A histidine sat at the centre of this site, a polar ring on a helical surface made largely of aromatic and aliphatic side chains, with glutamates along one edge. It belonged to an actinomycete protein of the gluconate 2-dehydrogenase subunit 3 family, and the binder was a nanobody. Nothing was tested at the bench: the structures and all effects on binding were computed.

Target sequence: MCEEVEVTMDDVTRQGVARVMDVLLPGTEVLPRATAVDAQGELLDRVLRADPKLEPIVRRCGEQAAQTSEISLADVEQWMGEDTERLVFALHAAYYMSKDVRQALNYPGQGRVPVAEATPDQLVSPELIAPVIERGPIYVPTPE

Starting nanobody: EVQLVESGGGLVQAGGSLRLSCVASGISLYIVPMAWYRQPPGNERDWVATILGGKKDYADSVKGRFTVSRDNAKNTLYLQMNSLEPEDTATYYCWDVTRQIWGQGTLVTVSS

The two are predicted to dock like this:
């Protein structure tokens, strides 16, 4: 059962997180921007359910973003201080869970798709985020 | 525009140590996933290490010998390589995972 009740971000705060995610992950010619794949939505909620200690960190970031008209990476680092690395990890884990993002990372070859129930630590493993230039199979450890 | 420049490669005797640097411009390395890869002569490019936030992962072949780190003040990614073996001979590349950008590479040669 998903524990969506434990995710307490309101819509304004979630919109703030979305804005931060687009600053971190603005997209390239190869990779989509974070909000284009709705990374701030159910994907983020999955990360927060898998590691609930991340929820207050992400929520605080979203609250700061909601009070900020123009967001820079320096702003995020200043808001989050010691929590910056954990925030960055959570937001990237959500992004890399996207099927569209994983497909873009495997272009032009074919790679193994990670198990849908993988933990955030497993989602940012070297096998998932490694480029496919070598054309070898990509192995993702089976989650517990 | 993101640019990545590796340096610190060279010739070193087996058992020795070397520290590679990757200087970034156009983005803060502190907040993006970065990786080191290497390409041995005549072979395909292999993953070496990844850093994202506080999480670091290593290929089995380098665990315990190599350490990835970064210096936020210098916007520089490091790969500390200890107990080098001839099999570590390769051109080493840093890689911006999100933007899919490679540096130019720096050659490491480990003599026996």
């Amino acid at each position: 059962m998903c524990e969506e009740v434990e995710v307490t971000m309101d819509d304004v705060t979630r919109q703030g997180v979305a804005r931060v995610m687009d600053v971190l992950l603005p997209g390239t010619e190869v990779l989509p921007r974070a909000t284009a794949v709705d990374a701030q939505g159910e994907l983020l909620d999955r990360v927060l359910r898998a590691d609930p200690k991340l929820e207050p960190i992400v929520r605080r970031c979203g609250e700061q973003a909601a009070q900020t008209s123009e967001i820079s990476l320096a702003d995020v680092e200043q808001w989050m201080g010691e929590d910056t690395e954990r925030l960055v990890f959570a937001l990237h884990a959500a992004y890399y869970m996207s099927k569209d993002v994983r497909q873009a990372l495997n272009y032009p070859g074919q790679g193994r798709v990670p198990v849908a129930e993988a933990t955030p630590d497993q989602l940012v493993s070297p096998e998932l985020i490694a480029p496919v230039i070598e054309r070898g199979p990509i192995y993702v450890p089976t989650p517990e | 525009e993101v640019q990545l420049v590796e340096s610190g490669g060279g010739l070193v005797q087996a058992g020795g140590s070397l520290r590679l640097s990757c200087v970034a411009s156009g983005i803060s390395l502190y907040i993006v996933p970065m990786a080191w890869y290497r390409q041995p002569p005549g072979n395909e490019r292999d993953w070496v290490a990844t850093i994202l936030g506080g999480k670091k992962d290593y290929a089995d072949s380098v665990k315990g010998r190599f350490t990835v780190s970064r210096d936020n003040a210098k916007n520089t990614l490091y790969l500390q390589m200890n107990s080098l073996e001839p099999e570590d001979t390769a051109t080493y590349y840093c890689w911006d995972v999100t933007r899919q950008i490679w540096g130019q590479g720096t050659l490491v040669t480990v003599s026996s």

Numbering runs sequentially along each chain and follows no antibody scheme. The histidine was the target's His92. At the outset, the nanobody's CDR1 reached from it to the target's Leu24 and Glu77, CDR2 lay by Phe89, and CDR3 by Leu25 and Tyr96. Each mutant was built on the best design so far, the working design, and compared with it.

The first mutant changed isoleucine 31 to tyrosine in CDR1 and threonine 50 to lysine in CDR2, and predicted binding was reduced. Binder Ile31 had rested in a hydrophobic patch formed by target Leu24, Leu73 and Val88, while Thr50 only grazed target Ile129. The mutant could not be placed reliably. Both swaps brought polar groups toward greasy surfaces, so either could have been responsible.

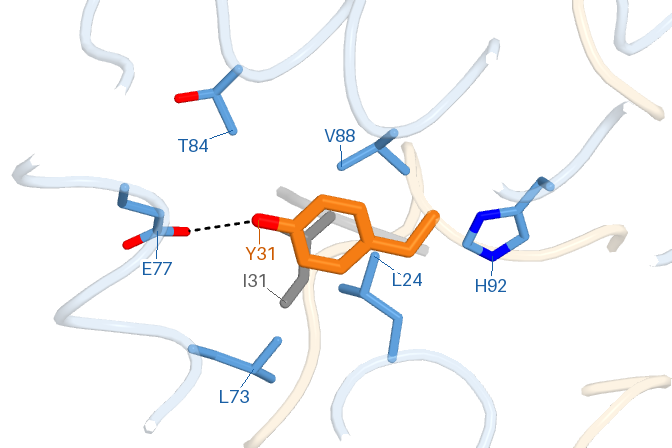
Isoleucine 31 to tyrosine beside target Leu24, Leu73 and Val88, with the old side chain gray, the new one orange and target residues blue. Only one of the repeated predictions is pictured each time, with dashes for its possible hydrogen bonds; the text goes by what most predictions agree on, which may be fewer bonds.

Swapping lysine 55 to proline in CDR2 lowered predicted affinity. The lysine had leaned on target Asp121 and hydrogen-bonded to its backbone. With proline, the binding mode became uncertain. Proline cannot donate a hydrogen bond and restricts the backbone, which may have distorted the loop.

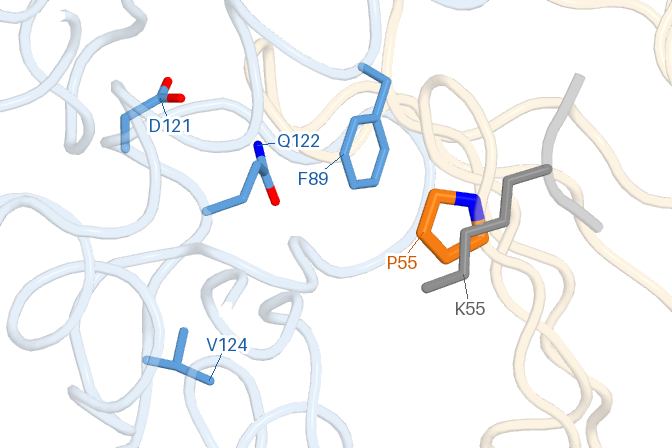
Lysine 55 to proline near target Phe89, Asp121 and Val124.

With leucine 52 to serine, also in CDR2, predicted binding was reduced. The leucine had nestled against target Phe89, His92 and Val124, and no dependable complex emerged without it. Serine was probably too small and polar to cover those rings.

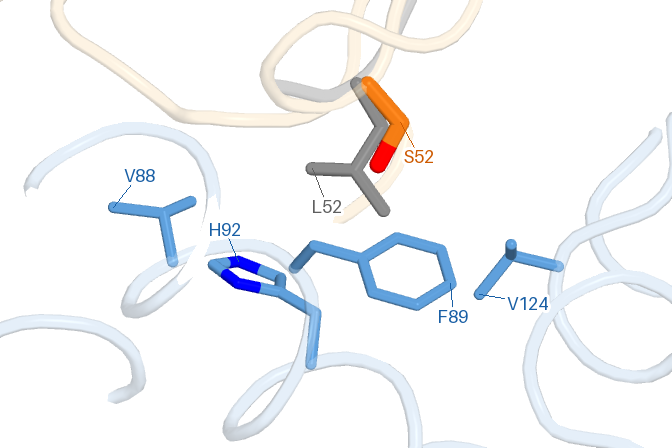
Leucine 52 to serine, overlaid on the earlier pose, with target Phe89, His92 and Val124.

Glycine 54 to asparagine in CDR2, paired with threonine 98 to isoleucine in CDR3, gave lower predicted affinity. The glycine's backbone had hydrogen-bonded to target Glu85, and the threonine had touched target Leu25 while hydrogen-bonding to Tyr96. The mutant's placement was unreliable. Isoleucine lacks the threonine hydroxyl and asparagine may have strained the turn, but the two effects could not be separated.

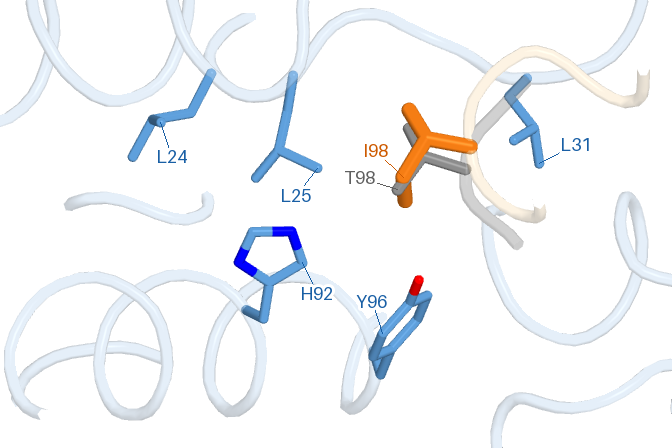
Threonine 98 to isoleucine near target Leu25, His92 and Tyr96.

Two CDR1 swaps, isoleucine 31 to phenylalanine and valine 32 to histidine, greatly improved predicted binding. Phe31 kept the contacts with target Leu24, Leu73 and Val88 and extended to Glu77 and Thr84. Binder Val32 had brushed target His92, whereas its replacement found no lasting partner. The nanobody shifted, and its Trp47, Val97 and Trp102 let go of target Pro126, Ile129 and Pro131, respectively. Fuller coverage of the patch by the ring was a plausible explanation, though it was not tested alone. Both swaps entered the working design.

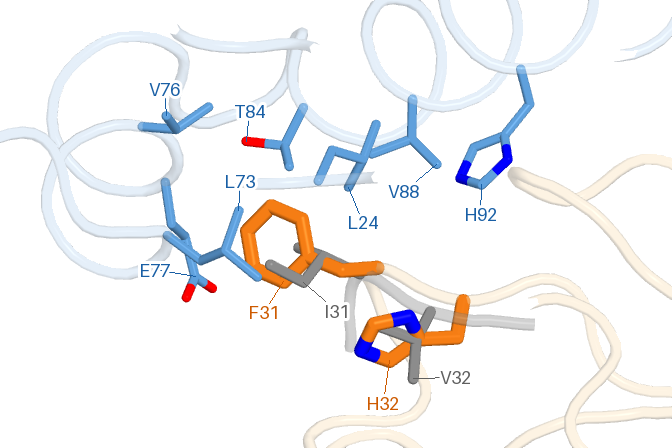
Isoleucine 31 to phenylalanine and valine 32 to histidine, with target Leu24, Leu73, Glu77, Thr84, Val88 and His92.

Predicted affinity was much lower after leucine 52 to glutamine. The leucine had been lying against target Phe89 and His92, and the mutant had no well-defined position. Glutamine has comparable bulk, so size alone seemed insufficient here; its amide probably suited the aromatic surface poorly.

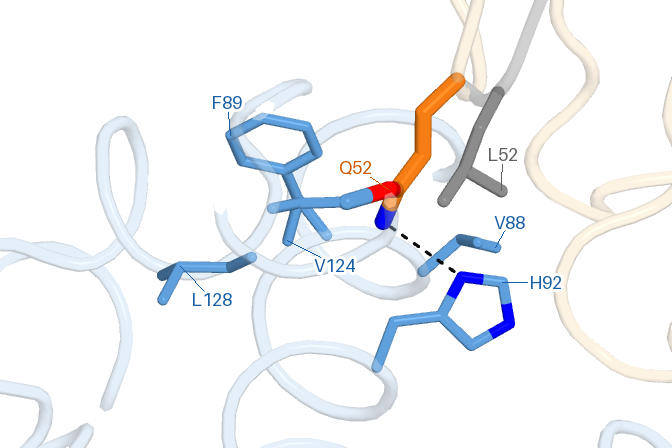
Leucine 52 to glutamine beside target Val88, Phe89 and His92.

Leucine 52 to tyrosine, together with valine 97 to tyrosine in CDR3, sharply reduced predicted binding. The leucine had met target Phe89 and His92, and the valine target Tyr96. No trustworthy arrangement was found for the mutant. Either large ring may have crowded a space that suited a compact aliphatic side chain.

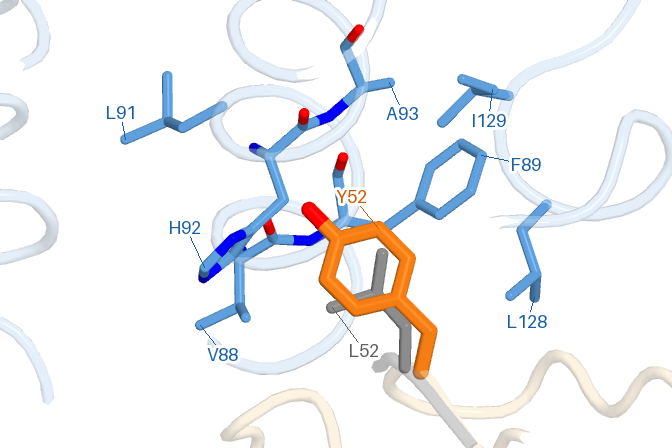
Leucine 52 to tyrosine, superposed on the earlier pose, among target Phe89, His92 and Ile129.

The combination of glycine 53 to arginine in CDR2 and threonine 98 to leucine left predicted affinity far lower. Binder Gly53 had only skimmed target Glu85, while Thr98 still touched target Leu25 and bonded to Tyr96. An arginine near a glutamate might look attractive, but the complex could not be modelled with confidence. Lack of room at 53 and loss of the hydroxyl at 98 were both possible causes.

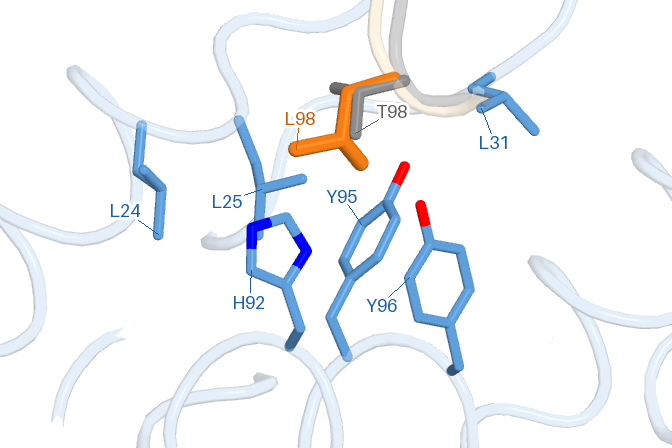
Threonine 98 to leucine, set on the earlier pose, with target Leu25, His92 and Tyr96.

Reverting phenylalanine 31 to isoleucine while changing glycine 54 to serine greatly reduced predicted binding. Ile31 held target Leu24, Leu73 and Val88 but no longer reached Glu77 or Thr84. Binder Ser54 made a backbone hydrogen bond to target Glu85, which the glycine had by then scarcely touched. The nanobody moved, regaining its Trp47 and Val97 contacts with target Pro126 and Ile129 but losing that of Gln100 with target Val30. Since binder His32 remained, this pointed to Phe31 as the source of the earlier gain, although the serine clouded the comparison.

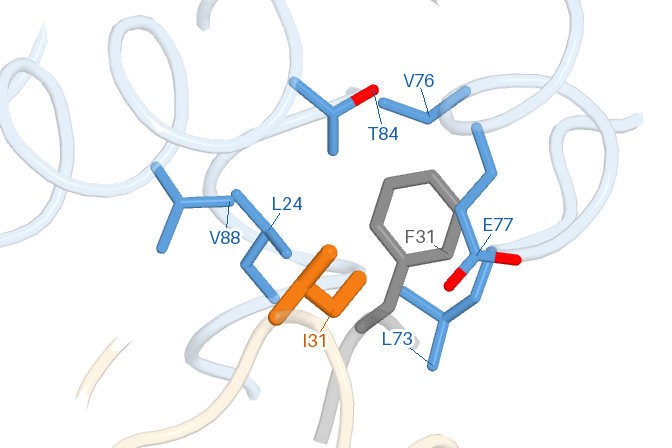
Phenylalanine 31 to isoleucine against target Leu24, Leu73, Glu77, Thr84 and Val88.

Changing tyrosine 30 to arginine in CDR1 raised predicted affinity. The tyrosine had lain across target Glu77, Thr84 and Glu85. Arginine kept those contacts and added salt bridges to both glutamates and a hydrogen bond to the backbone of target Gly81. With a shift in pose, binder Asn72 also bonded to target Glu85. A long, positive side chain evidently complemented this acidic edge better than a neutral ring, and it was carried forward.

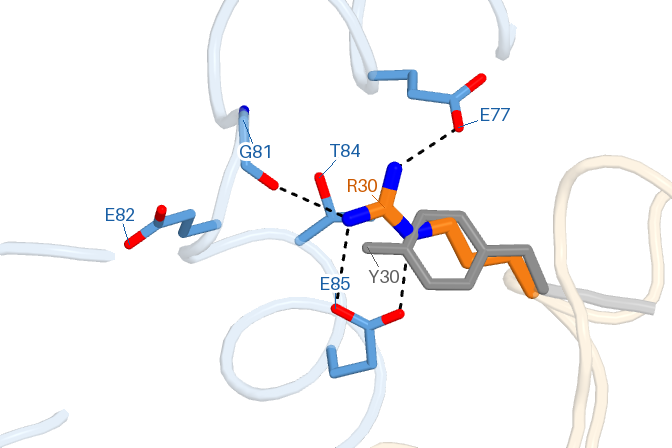
Tyrosine 30 to arginine among target Glu77, Gly81, Thr84 and Glu85.

Lysine 55 to tyrosine left predicted binding essentially unchanged. In this pose the lysine rested on target Phe89, and the tyrosine did likewise, while binder Leu52 picked up target Ile129. Either a chain or a ring could apparently supply this contact, so the earlier trouble with proline may have lain in the backbone. The working design kept its lysine.

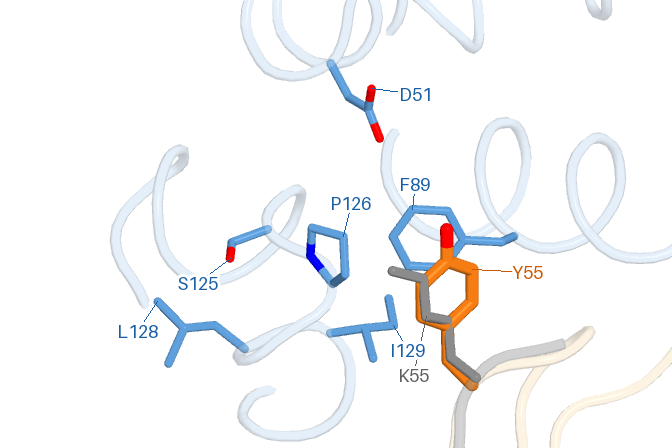
Lysine 55 to tyrosine near target Phe89, Pro126 and Ile129.

When proline 33 to glutamine in CDR1 accompanied leucine 52 to serine, predicted affinity was lower. Binder Gln33 retained the proline's contact with target Tyr96 but not with His92. Ser52 traded the leucine's contacts with target Phe89, His92 and Val124 for a hydrogen bond to His92. In the altered pose, binder Phe31 also bonded to that histidine through its backbone, and Arg30 lost its close fit to target Glu85. The new bonds seemingly did not repay the lost nonpolar contact.

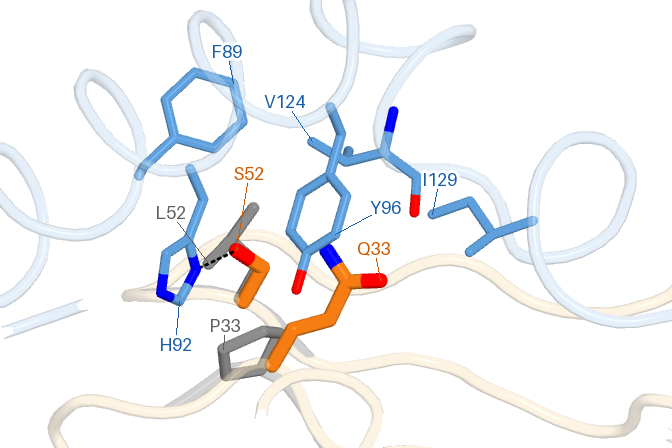
Leucine 52 to serine and proline 33 to glutamine, with the old binder laid onto the new pose, beside target Phe89, His92 and Tyr96.

Phenylalanine 31 to arginine, with aspartate 57 to serine in CDR2, reduced predicted binding severely. The ring had been surrounded by target Leu24, Leu73, Val76, Glu77, Thr84 and Val88. The aspartate had touched target Pro126, close to the like charge of Glu127. The mutant's position was unresolved. Any relief of repulsion was probably outweighed by putting a charge into the hydrophobic patch.

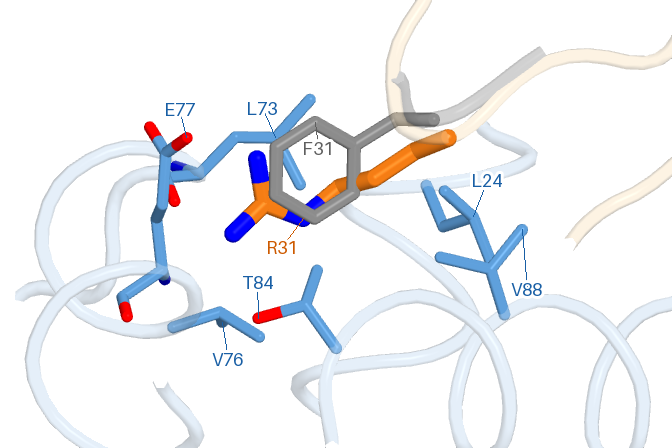
Phenylalanine 31 to arginine, overlaid on the earlier pose, with target Leu24, Leu73, Val76 and Val88.

Predicted affinity fell steeply with leucine 52 to histidine and glycine 53 to histidine. The leucine had covered target Phe89, His92 and Val124, and the glycine had sat just within reach of target Glu85, Val88 and Phe89. No credible binding mode remained, perhaps because adjacent polar rings overfilled this stretch.

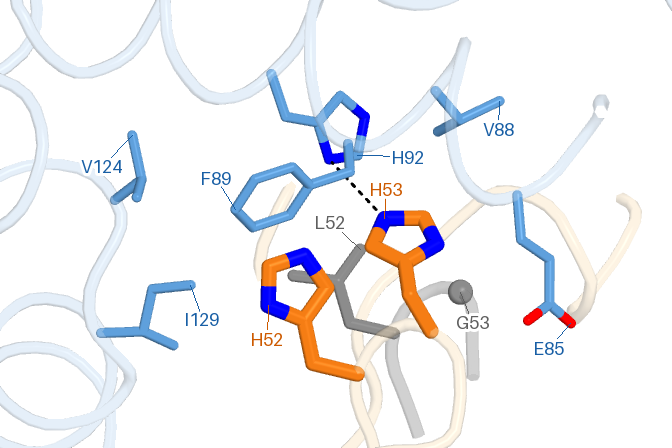
Leucine 52 to histidine and glycine 53 to histidine, facing target Glu85, Val88, Phe89 and His92.

For phenylalanine 31 to tyrosine plus glycine 54 to threonine, predicted binding was greatly reduced. Tyr31 still met target Leu24, Leu73 and Val88, and it hydrogen-bonded to Glu77, to the Leu73 backbone and, through its own backbone, to His92. However, it gave up the snug fit against target Val76, Glu77 and Thr84. Binder Thr54 pressed on target Glu85, where glycine had been marginal. The pose changed, and binder Gln100 left target Val30. The hydroxyl may have displaced the ring, or the threonine the loop; either way, extra hydrogen bonds did not compensate.

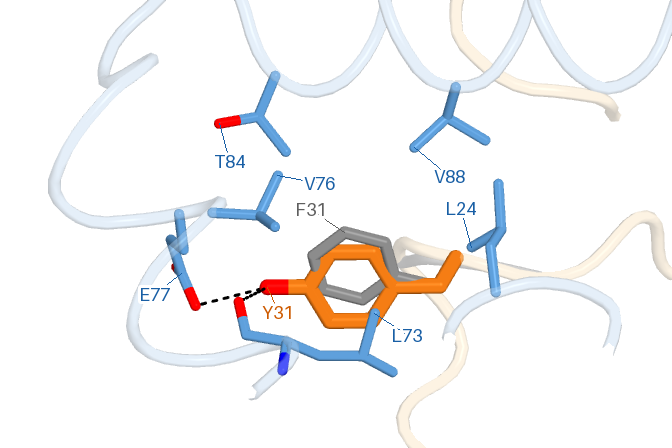
Phenylalanine 31 to tyrosine with target Leu24, Leu73, Val76, Glu77, Thr84 and Val88.

The swap of serine 28 to arginine in CDR1 improved predicted binding. The serine had no persistent contact, while the arginine reached target Glu77 and formed a salt bridge. It appeared to add attraction along the acidic edge without sacrificing anything, and it joined the working design.

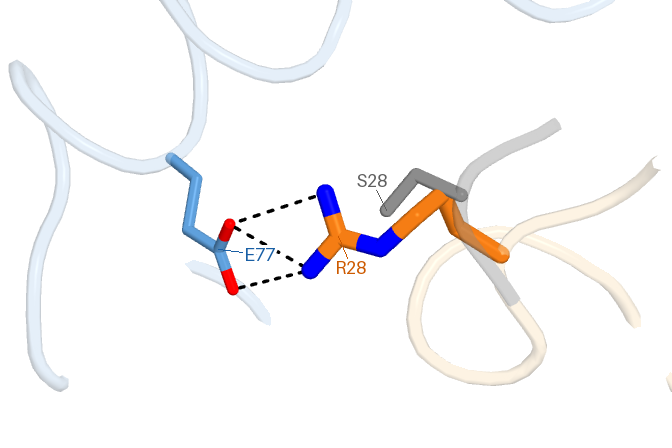
Serine 28 to arginine beside target Glu77.

In CDR3, threonine 98 to aspartate and glutamine 100 to leucine gave higher predicted affinity. Asp98 preserved the threonine's hydrogen bond to target Tyr96, added one to His92 and touched Leu25. Leu100 settled against target Val30 and Leu31, whereas the glutamine had only brushed Val30 and Leu105. Both changes made chemical sense, one accepting hydrogen bonds and the other covering a greasy loop, but neither could be credited alone. Both were kept.

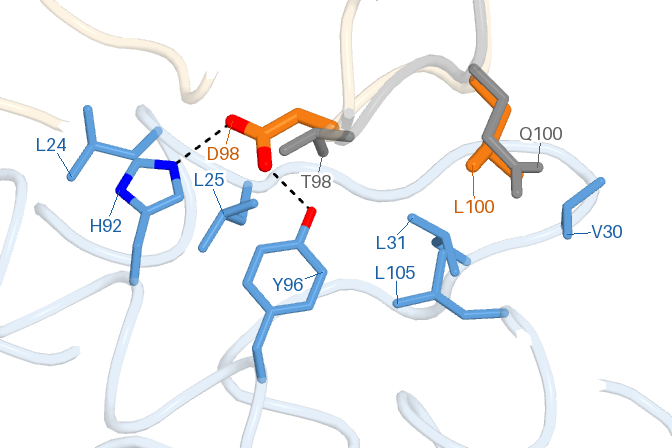
Threonine 98 to aspartate and glutamine 100 to leucine, with target Leu25, Val30, Leu31, His92 and Tyr96.

Leucine 52 to histidine, this time with glycine 54 to leucine, lowered predicted affinity. Binder His52 kept the contacts with target Phe89 and His92 and added Val124. Leu54 lay against target Glu85, which the glycine had hardly reached. The contacts did not explain the decline, though greater polarity at 52 or lost flexibility at 54 could have contributed.

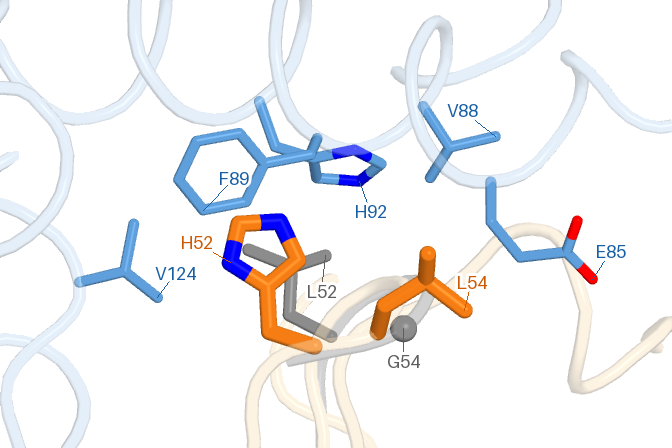
Leucine 52 to histidine and glycine 54 to leucine, near target Glu85, Phe89, His92 and Val124.

The best design overall carried Arg28, Arg30, Phe31, His32, Asp98 and Leu100. Its predicted binding was greatly improved over the start, and its interface was modelled with confidence.

Final nanobody: EVQLVESGGGLVQAGGSLRLSCVASGIRLRFHPMAWYRQPPGNERDWVATILGGKKDYADSVKGRFTVSRDNAKNTLYLQMNSLEPEDTATYYCWDVDRLIWGQGTLVTVSS

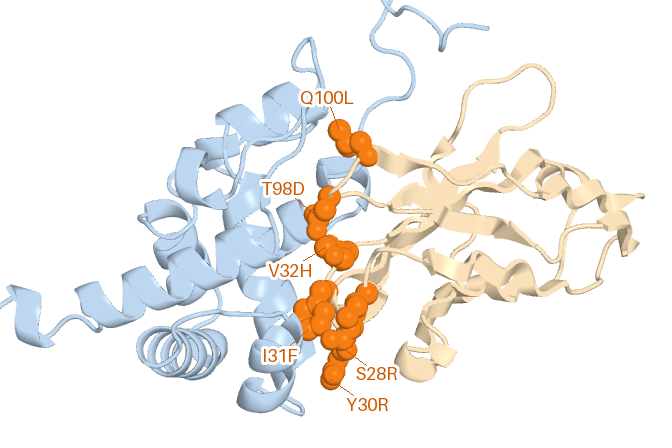
The final complex, with the target pale blue, the binder pale orange and the side chains that differ from the start as orange spheres.

For this target, the predictions favored a hydrophobic centre with matched polar groups around it. Binder position 31 was best served by phenylalanine against target Leu24, Leu73 and Val88, and position 52 by leucine against target Phe89 and His92. Arginines at binder positions 28 and 30 suited the acidic edge, where framework Arg70 also paired with target Glu85. In CDR3, the favored pairing was a hydrogen-bonding residue at 98, facing target His92 and Tyr96, and a leucine at 100 over target Val30 and Leu31. Binder position 55 accepted lysine or tyrosine, but not proline.

The predictions argued against polar replacements at binder position 52. Mutants with tyrosine or arginine at 31, a purely aliphatic residue at 98, or anything larger than glycine at 53 or 54 also had lower predicted affinity, although each of those swaps came with another. Added hydrogen bonds did not rescue mutants that gave up close nonpolar contact at the centre.